Engineer: This site on bacterial acylphosphatase mixes exposed hydrophobic side chains, charged helix residues and glycine-rich loops. How does a nanobody satisfy all three?

The target sequence: MCRLIAIVRGRVQGVGYRMFVLEHAQRLGLTGYVRNLPDGEVEVVAEGREEALQSLLTYLHRGPLGAIVREVETYWSEPTGAFDRFFIAR

The starting nanobody: QLQLVESGGGLVQAGGSLRLSCTASGSTFEMGWFRQGPGKEREFVAVIFVSSGSTYYVDSVKGRFTISRDNAKNTLYLQMNSLKSEDTAVYYCAAQGPGGEPLDYWGKGTRVTVSS

The predicted pose of the binder on its target:
């Protein structure tokens, strides 16, 4: 079990990015959240098995059809156990 | 390899309607419509996520365009109402497969011309 924090930069808001993340994270059995940041970035916080988190990270670099992902900044840490599902946050 | 075939483009007067279709040859995660007007960059129009049915639209088409999908026919639609001259473009169908591969698939496009 690991924790991934990712900051996604590019043309990533208003293009369905959060829904894209939600659907992949739920399919992968991950918990956590995705949200838009005020500066146009997307924050993803996910916890689960390392293999699933690596798969999610690959999807974060891909993005939905309308996205242009320029950068995915990542931080890895110990899981908090704070989440019982994956959701879109404010 | 996923193939996408668009149809339904044509010449229409402003205020009119058209329905675009796109048939996919295999399973998809997300499908959508993009367009490229004369001298412009390709722009996002609308997308639908296959499992959830969630849709997203560019603001300029909200209320006028409706994206939908017939799962049995593996066919994506774009219903375009209240067409404006600014909607003149080549419309492209696009899709992502359900796998982990980072591949986007694009159709050849169908031309829509809106005359005043």

Analyst: Every structure and binding outcome here is predicted by computation, not measured. Initially, binder Phe29 and Phe49 rest on the target helix carrying Phe20 and Glu23. Binder Glu30, Phe34, Ala94 and Gln96 gather around target Leu65, while binder Asp104 forms a salt bridge with target Arg62.

Engineer: With that as the parent, meaning the best design so far, what do p.Gln96Trp and p.Leu103Tyr do?

Analyst: Computed binding drops sharply. Binder Gln96 hydrogen-bonds to the backbone of target Gly63, while binder Leu103 only grazes target Arg62. The mutant cannot be placed reliably, so crowding by the new rings is only a guess.

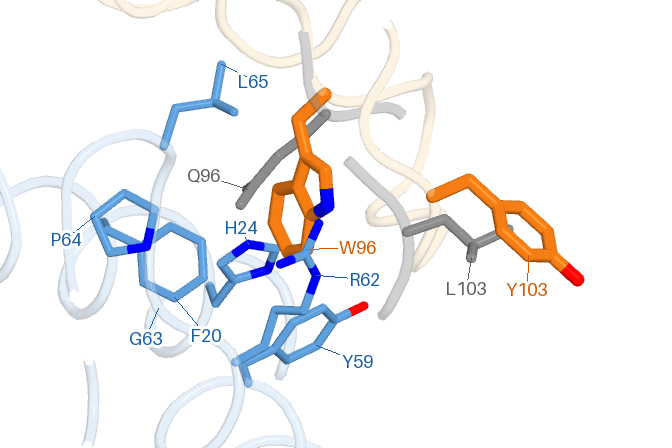
Mutations p.Gln96Trp and p.Leu103Tyr, with old side chains gray, new ones orange, and target residues including Gly63 and Leu65 blue. The close-ups each come from a single predicted structure, whose polar contacts are dashed; some don't hold up in repeat predictions, and the text doesn't count them.

Engineer: What about p.Glu30Asp with p.Gln96Arg?

Analyst: The pair is predicted to be harmless, and the parent stays. The pose shifts: the shorter binder Asp30 nearly leaves target Leu65, while binder Arg96 hydrogen-bonds to the target backbone at Gly63 and Pro64. Gain may offset loss.

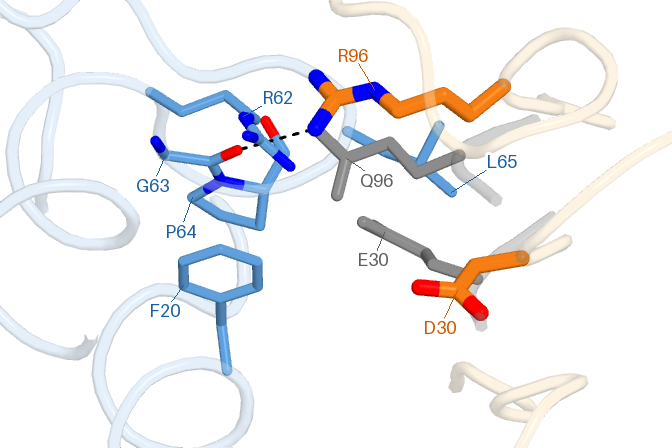
Mutations p.Gln96Arg and p.Glu30Asp beside target Gly63, Pro64 and Leu65.

Engineer: And p.Gln96Tyr with p.Gly99Met?

Analyst: This design is predicted to bind worse. It may disturb the hydrogen bonds from binder Gln96 and the Gly99 backbone to target Gly63 and Tyr59, respectively, but no dependable pose shows how.

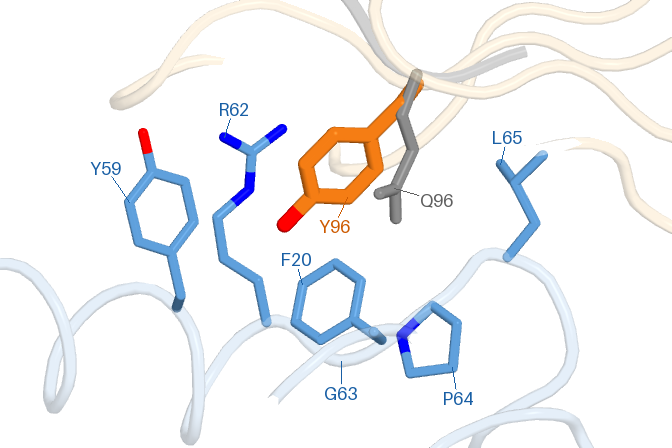
Mutation p.Gln96Tyr near target Tyr59, Gly63 and Leu65.

Engineer: How do p.Phe29His and p.Ser52Gly fare?

Analyst: The calculation disfavors them. Binder Phe29 covers target Phe20, Glu23 and His24, and binder Ser52 hydrogen-bonds to that glutamate. Neither the more polar histidine nor glycine holds a lasting contact, and either loss could matter.

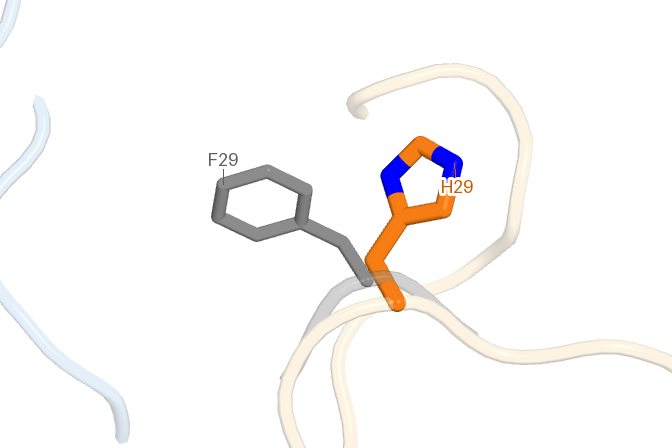
Mutation p.Phe29His, with the old binder laid onto the new pose.

Engineer: What happens with p.Ala95Leu and p.Gly100Leu?

Analyst: Computed binding goes up, and this becomes the parent. Binder Leu100 lies against target Tyr59, which glycine hardly reaches, while binder position 95 still only brushes target Leu65. Covering the aromatic ring plausibly helps, though the mutations are not separated.

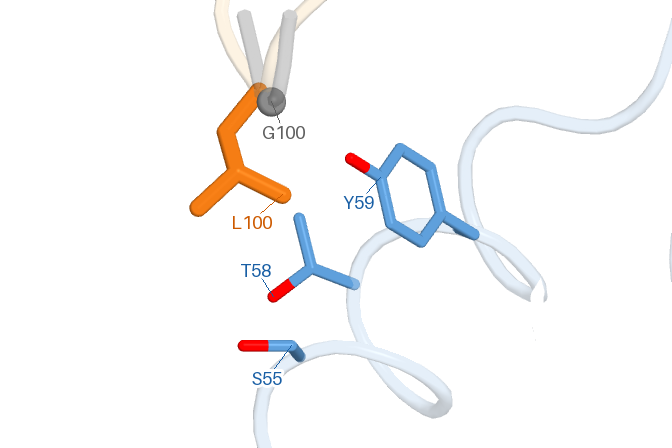
Mutation p.Gly100Leu beside target Ser55, Thr58 and Tyr59.

Engineer: And p.Thr55Val with p.Asp104Arg?

Analyst: This design is predicted to bind far better, and both mutations carry forward. In its parent, binder Asp104 merely leans on target Leu65. Arginine keeps that contact and hydrogen-bonds to the target backbone at Arg62 and Gly63, where carbonyl oxygens probably suit a donor better than an acid. Binder position 55 skims target Met19 either way.

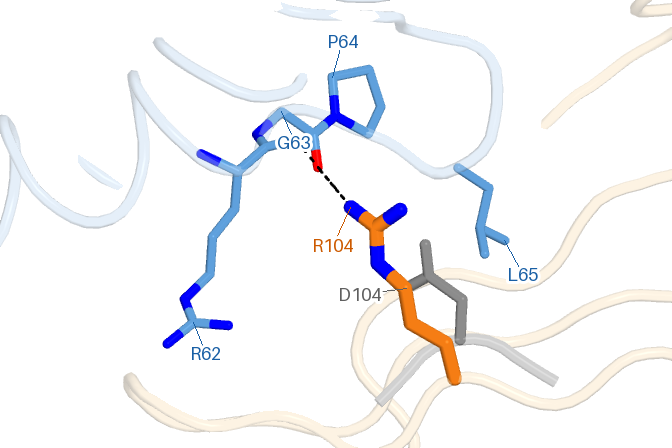
Mutation p.Asp104Arg beside target Arg62, Gly63 and Leu65.

Engineer: What about p.Val55Tyr with p.Arg104Gly?

Analyst: A much weaker binder is expected. Binder Gly104 loses those backbone hydrogen bonds and most contact with target Leu65, while binder Tyr55 remains marginal. That points toward the missing arginine.

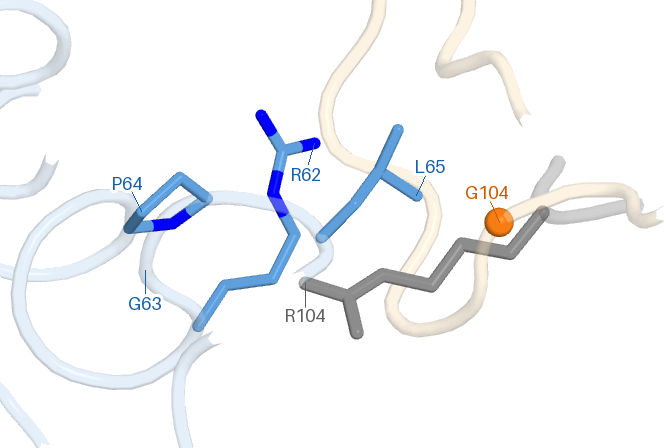
Mutation p.Arg104Gly near target Arg62, Gly63 and Leu65.

Engineer: How do p.Leu95Arg and p.Leu100Ile compare with the parent?

Analyst: Computed binding goes down. The parent's Leu100 now spans target Ser55, Thr58 and Tyr59, and its backbone hydrogen-bonds to target Arg62. Isoleucine, which branches nearer the backbone, loses the serine contact and that bond. Binder Arg95 scarcely meets the target, though its charge could also matter.

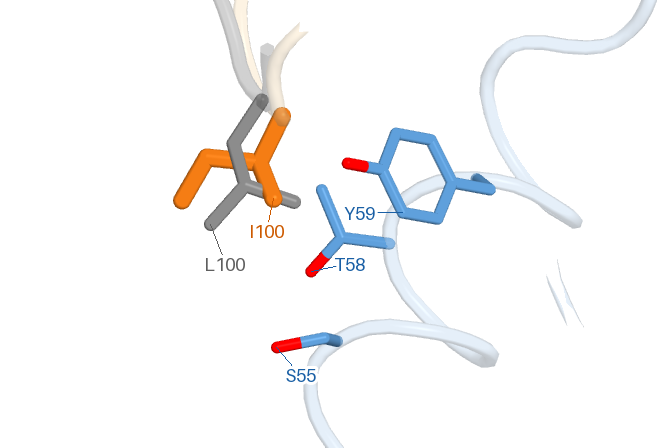
Mutation p.Leu100Ile against target Ser55, Thr58 and Tyr59.

Engineer: And p.Phe49Tyr with p.Tyr56Phe?

Analyst: They are strongly disfavored by the calculation. Binder Tyr49 keeps its packing and adds a hydrogen bond to the backbone of target Gly16, but binder Phe56 loses target Gly14 and Met19. Binder Gln96 and Arg104 also lose bonds to the target backbone, suggesting that these small changes unsettle distant contacts.

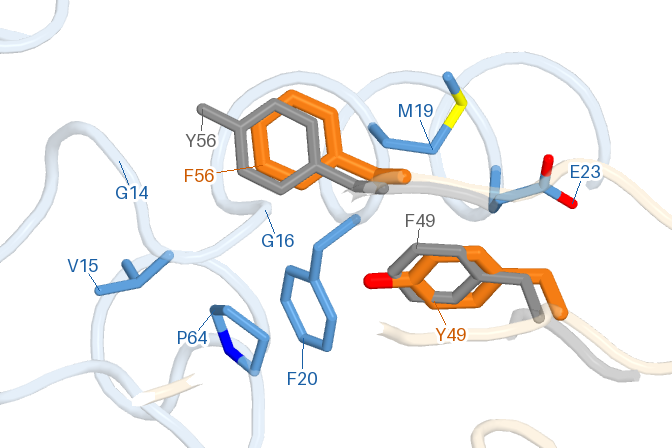
Mutations p.Phe49Tyr and p.Tyr56Phe around target Gly16, Met19 and Phe20.

Engineer: What do p.Phe29Asn and p.Glu101Gln do?

Analyst: Together they are predicted to be very harmful. Binder Asn29 gives up the ring's helix contacts and just grazes target Arg62. Binder position 101 has little contact to lose, so lost aromatic packing seems the likelier cause.

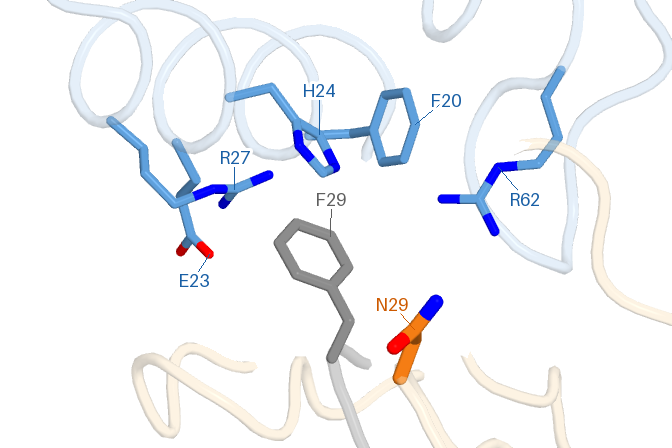
Mutation p.Phe29Asn with target Phe20, Glu23, His24 and Arg62.

Engineer: What about p.Tyr56Met with p.Leu100Ile?

Analyst: Computed binding falls steeply. Binder Met56 retains target Gly14 and Gly16 but loses target Val15 and Met19, perhaps for lack of a broad ring. Binder Ile100 again loses target Ser55 and the bond to target Arg62.

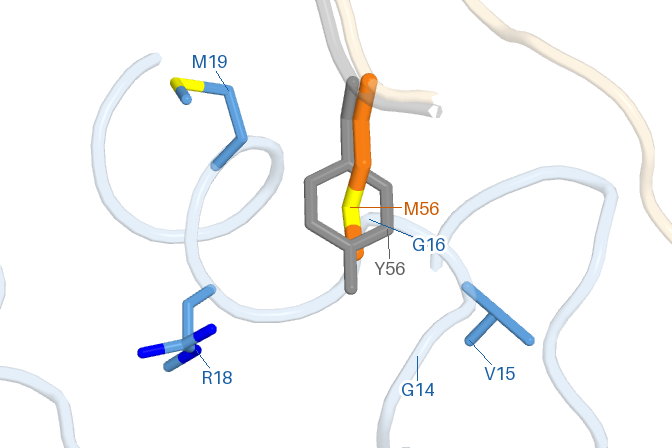
Mutation p.Tyr56Met beside target Gly14, Val15, Gly16 and Met19.

Engineer: And p.Phe29Tyr with p.Ser52Lys?

Analyst: The design is predicted to bind far worse. Binder Tyr29 hydrogen-bonds to target His24 but leaves target Phe20 and Glu23. Binder Lys52 bonds to target Gln26 instead of Glu23. The new polar contacts apparently cannot repay the lost packing and the bonds lost at binder Gln96 and Arg104.

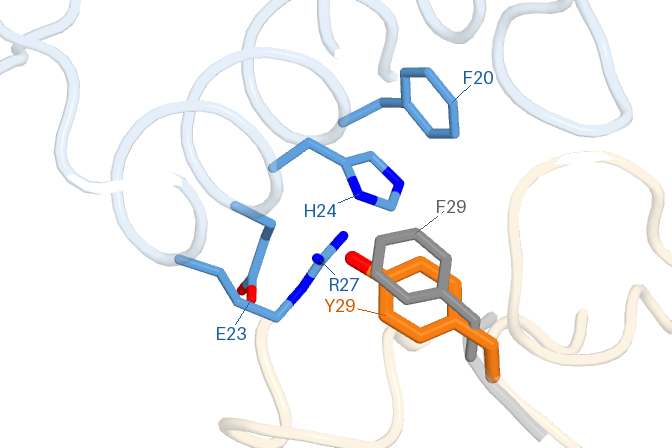
Mutation p.Phe29Tyr near target Phe20, Glu23 and His24.

Engineer: How do p.Glu30Ile and p.Phe49Leu fare?

Analyst: The calculation heavily disfavors them. The parent's Glu30 touches target Pro64 and bonds to the backbone of target Leu65, while binder Phe49 covers target Met19, Phe20 and Glu23. An acid and a ring disappear together, but the new pose is too uncertain to interpret.

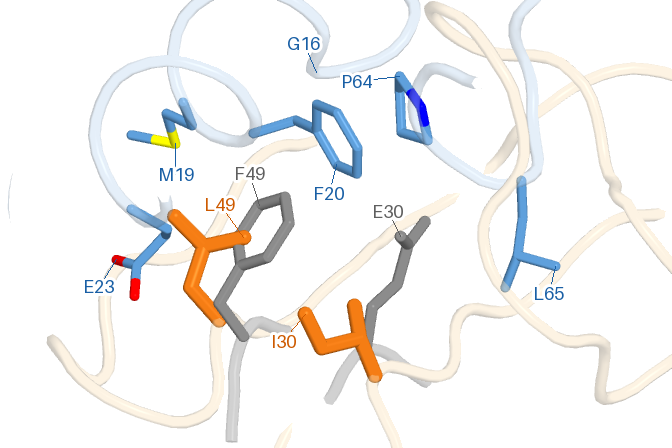
Mutations p.Phe49Leu and p.Glu30Ile laid onto the parent's pose, near target Met19, Phe20 and Leu65.

Engineer: What about p.Glu30Pro with p.Leu95Ala?

Analyst: This is expected to be a far weaker binder. Proline lacks the binder glutamate's hydrogen-bonding groups and constrains the backbone, whereas binder Leu95 has little target contact. Without a trustworthy pose, the cause stays open.

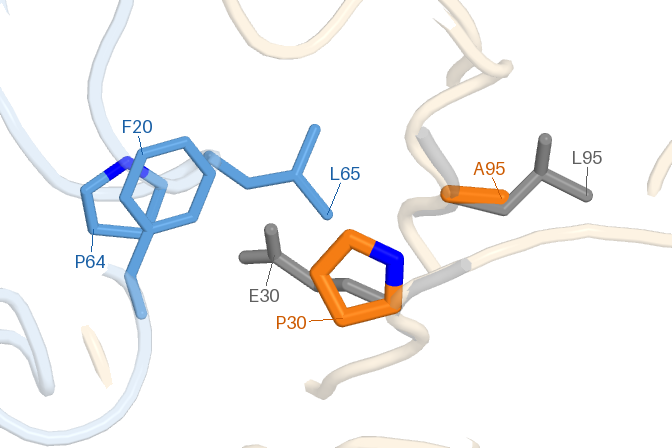
Mutations p.Glu30Pro and p.Leu95Ala laid onto the parent's pose, near target Pro64 and Leu65.

Engineer: And p.Leu95Ala with p.Leu100Gly?

Analyst: Reverting both is predicted to be very harmful. Binder Gly100 loses the packing across target Ser55, Thr58 and Tyr59 and the bond to target Arg62. Binder position 95 stays peripheral.

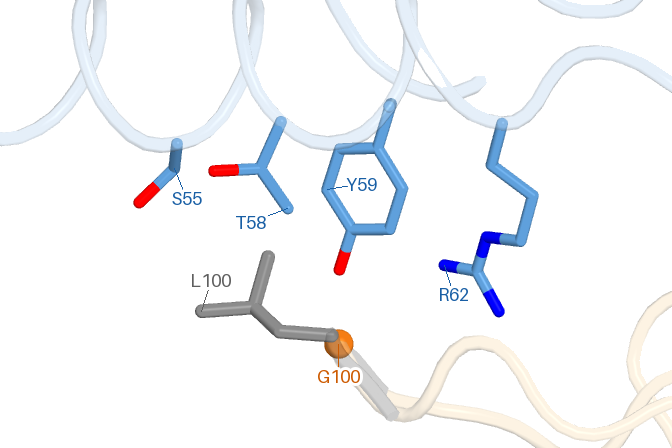
Mutation p.Leu100Gly with target Ser55, Thr58, Tyr59 and Arg62.

Engineer: What if p.Leu100Gly comes with p.Val55Thr?

Analyst: Computed binding again goes far down. Binder Gly100 keeps the backbone bond to target Arg62 but loses the packing, while binder Thr55 skims target Met19 as valine does. Both glycine designs suggest that the leucine side chain itself matters.

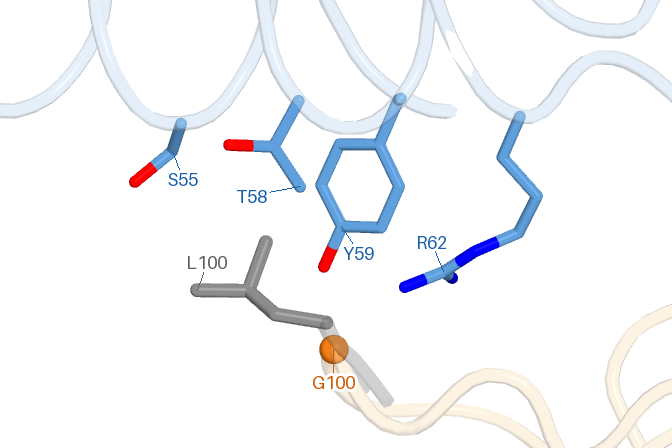
Mutation p.Leu100Gly beside target Thr58, Tyr59 and Arg62.

Engineer: What do p.Glu30Trp and p.Pro102Ser do?

Analyst: Much worse binding is predicted. Tryptophan may be too bulky where binder Glu30 meets target Pro64 and Leu65, and serine may forfeit binder Pro102's contact with target Arg62. No credible pose distinguishes these possibilities.

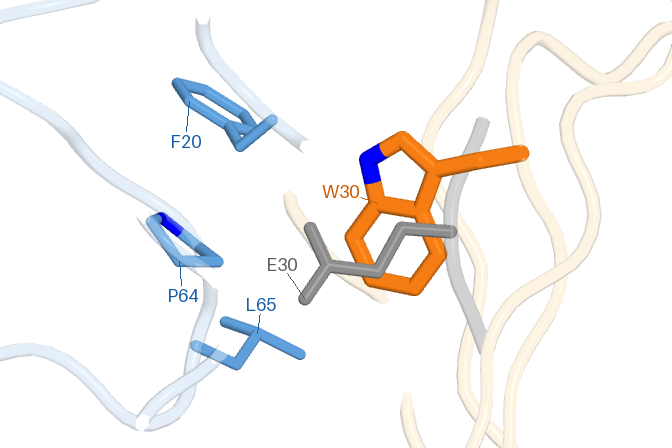
Mutation p.Glu30Trp near target Phe20, Pro64 and Leu65.

Engineer: And p.Val55Thr with p.Gly99Glu?

Analyst: Computed binding is about unchanged, so the parent stays. Binder positions 55 and 99 only brush target Met19 and Tyr59, respectively, before and after. This supports binder Arg104, more than Val55, as the source of their joint gain.

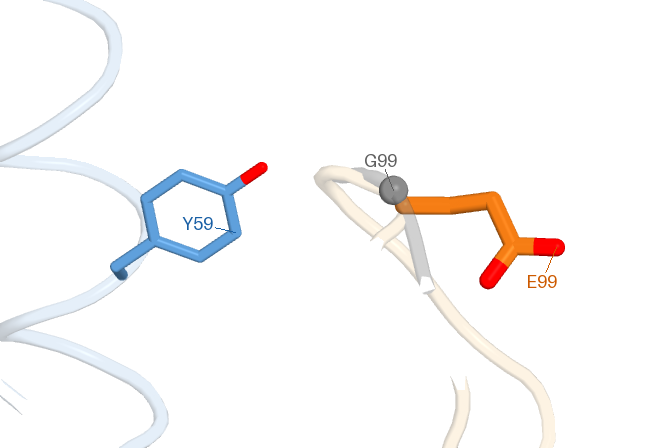
Mutation p.Gly99Glu beside target Tyr59.

Engineer: Which design comes out best overall?

Analyst: The one carrying p.Thr55Val, p.Ala95Leu, p.Gly100Leu and p.Asp104Arg. It is predicted to bind far better than the start, with a confidently modelled interface.

Its sequence: QLQLVESGGGLVQAGGSLRLSCTASGSTFEMGWFRQGPGKEREFVAVIFVSSGSVYYVDSVKGRFTISRDNAKNTLYLQMNSLKSEDTAVYYCALQGPGLEPLRYWGKGTRVTVSS

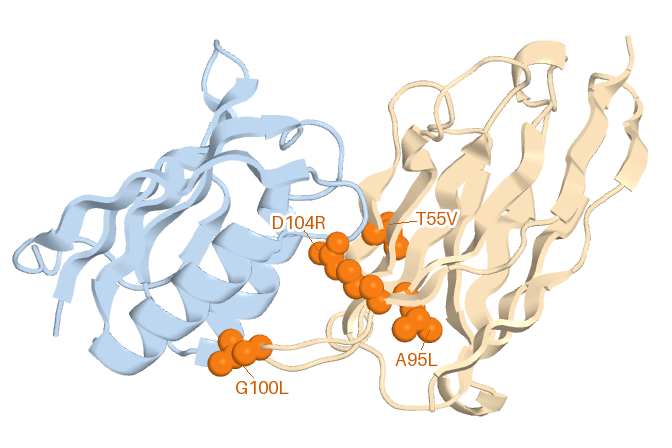
The final complex, with the target pale blue, the binder pale orange and side chains that differ from the start as orange spheres.

Engineer: So what does this target want from a binder?

Analyst: The predictions favor leucine at binder position 100, against the target helix around Tyr59, and arginine at 104, donating hydrogen bonds to the target backbone at Arg62 and Gly63. They favor keeping binder Phe29, Phe49 and Tyr56 over the target surface from Gly14 to His24, with binder Ser52 bonded to target Glu23. Around target Leu65, binder Glu30 and Gln96 combine packing with hydrogen bonds to the backbone. Binder positions 55 and 99 appear more tolerant.

The calculation disfavors designs with aromatics at binder position 96, glycine or isoleucine at 100, nonpolar replacements at 30, or more polar ones at 29. Because the mutations come in pairs, these individual preferences are inferences. Still, an added hydrogen bond does not ensure better predicted binding when packing is lost alongside it.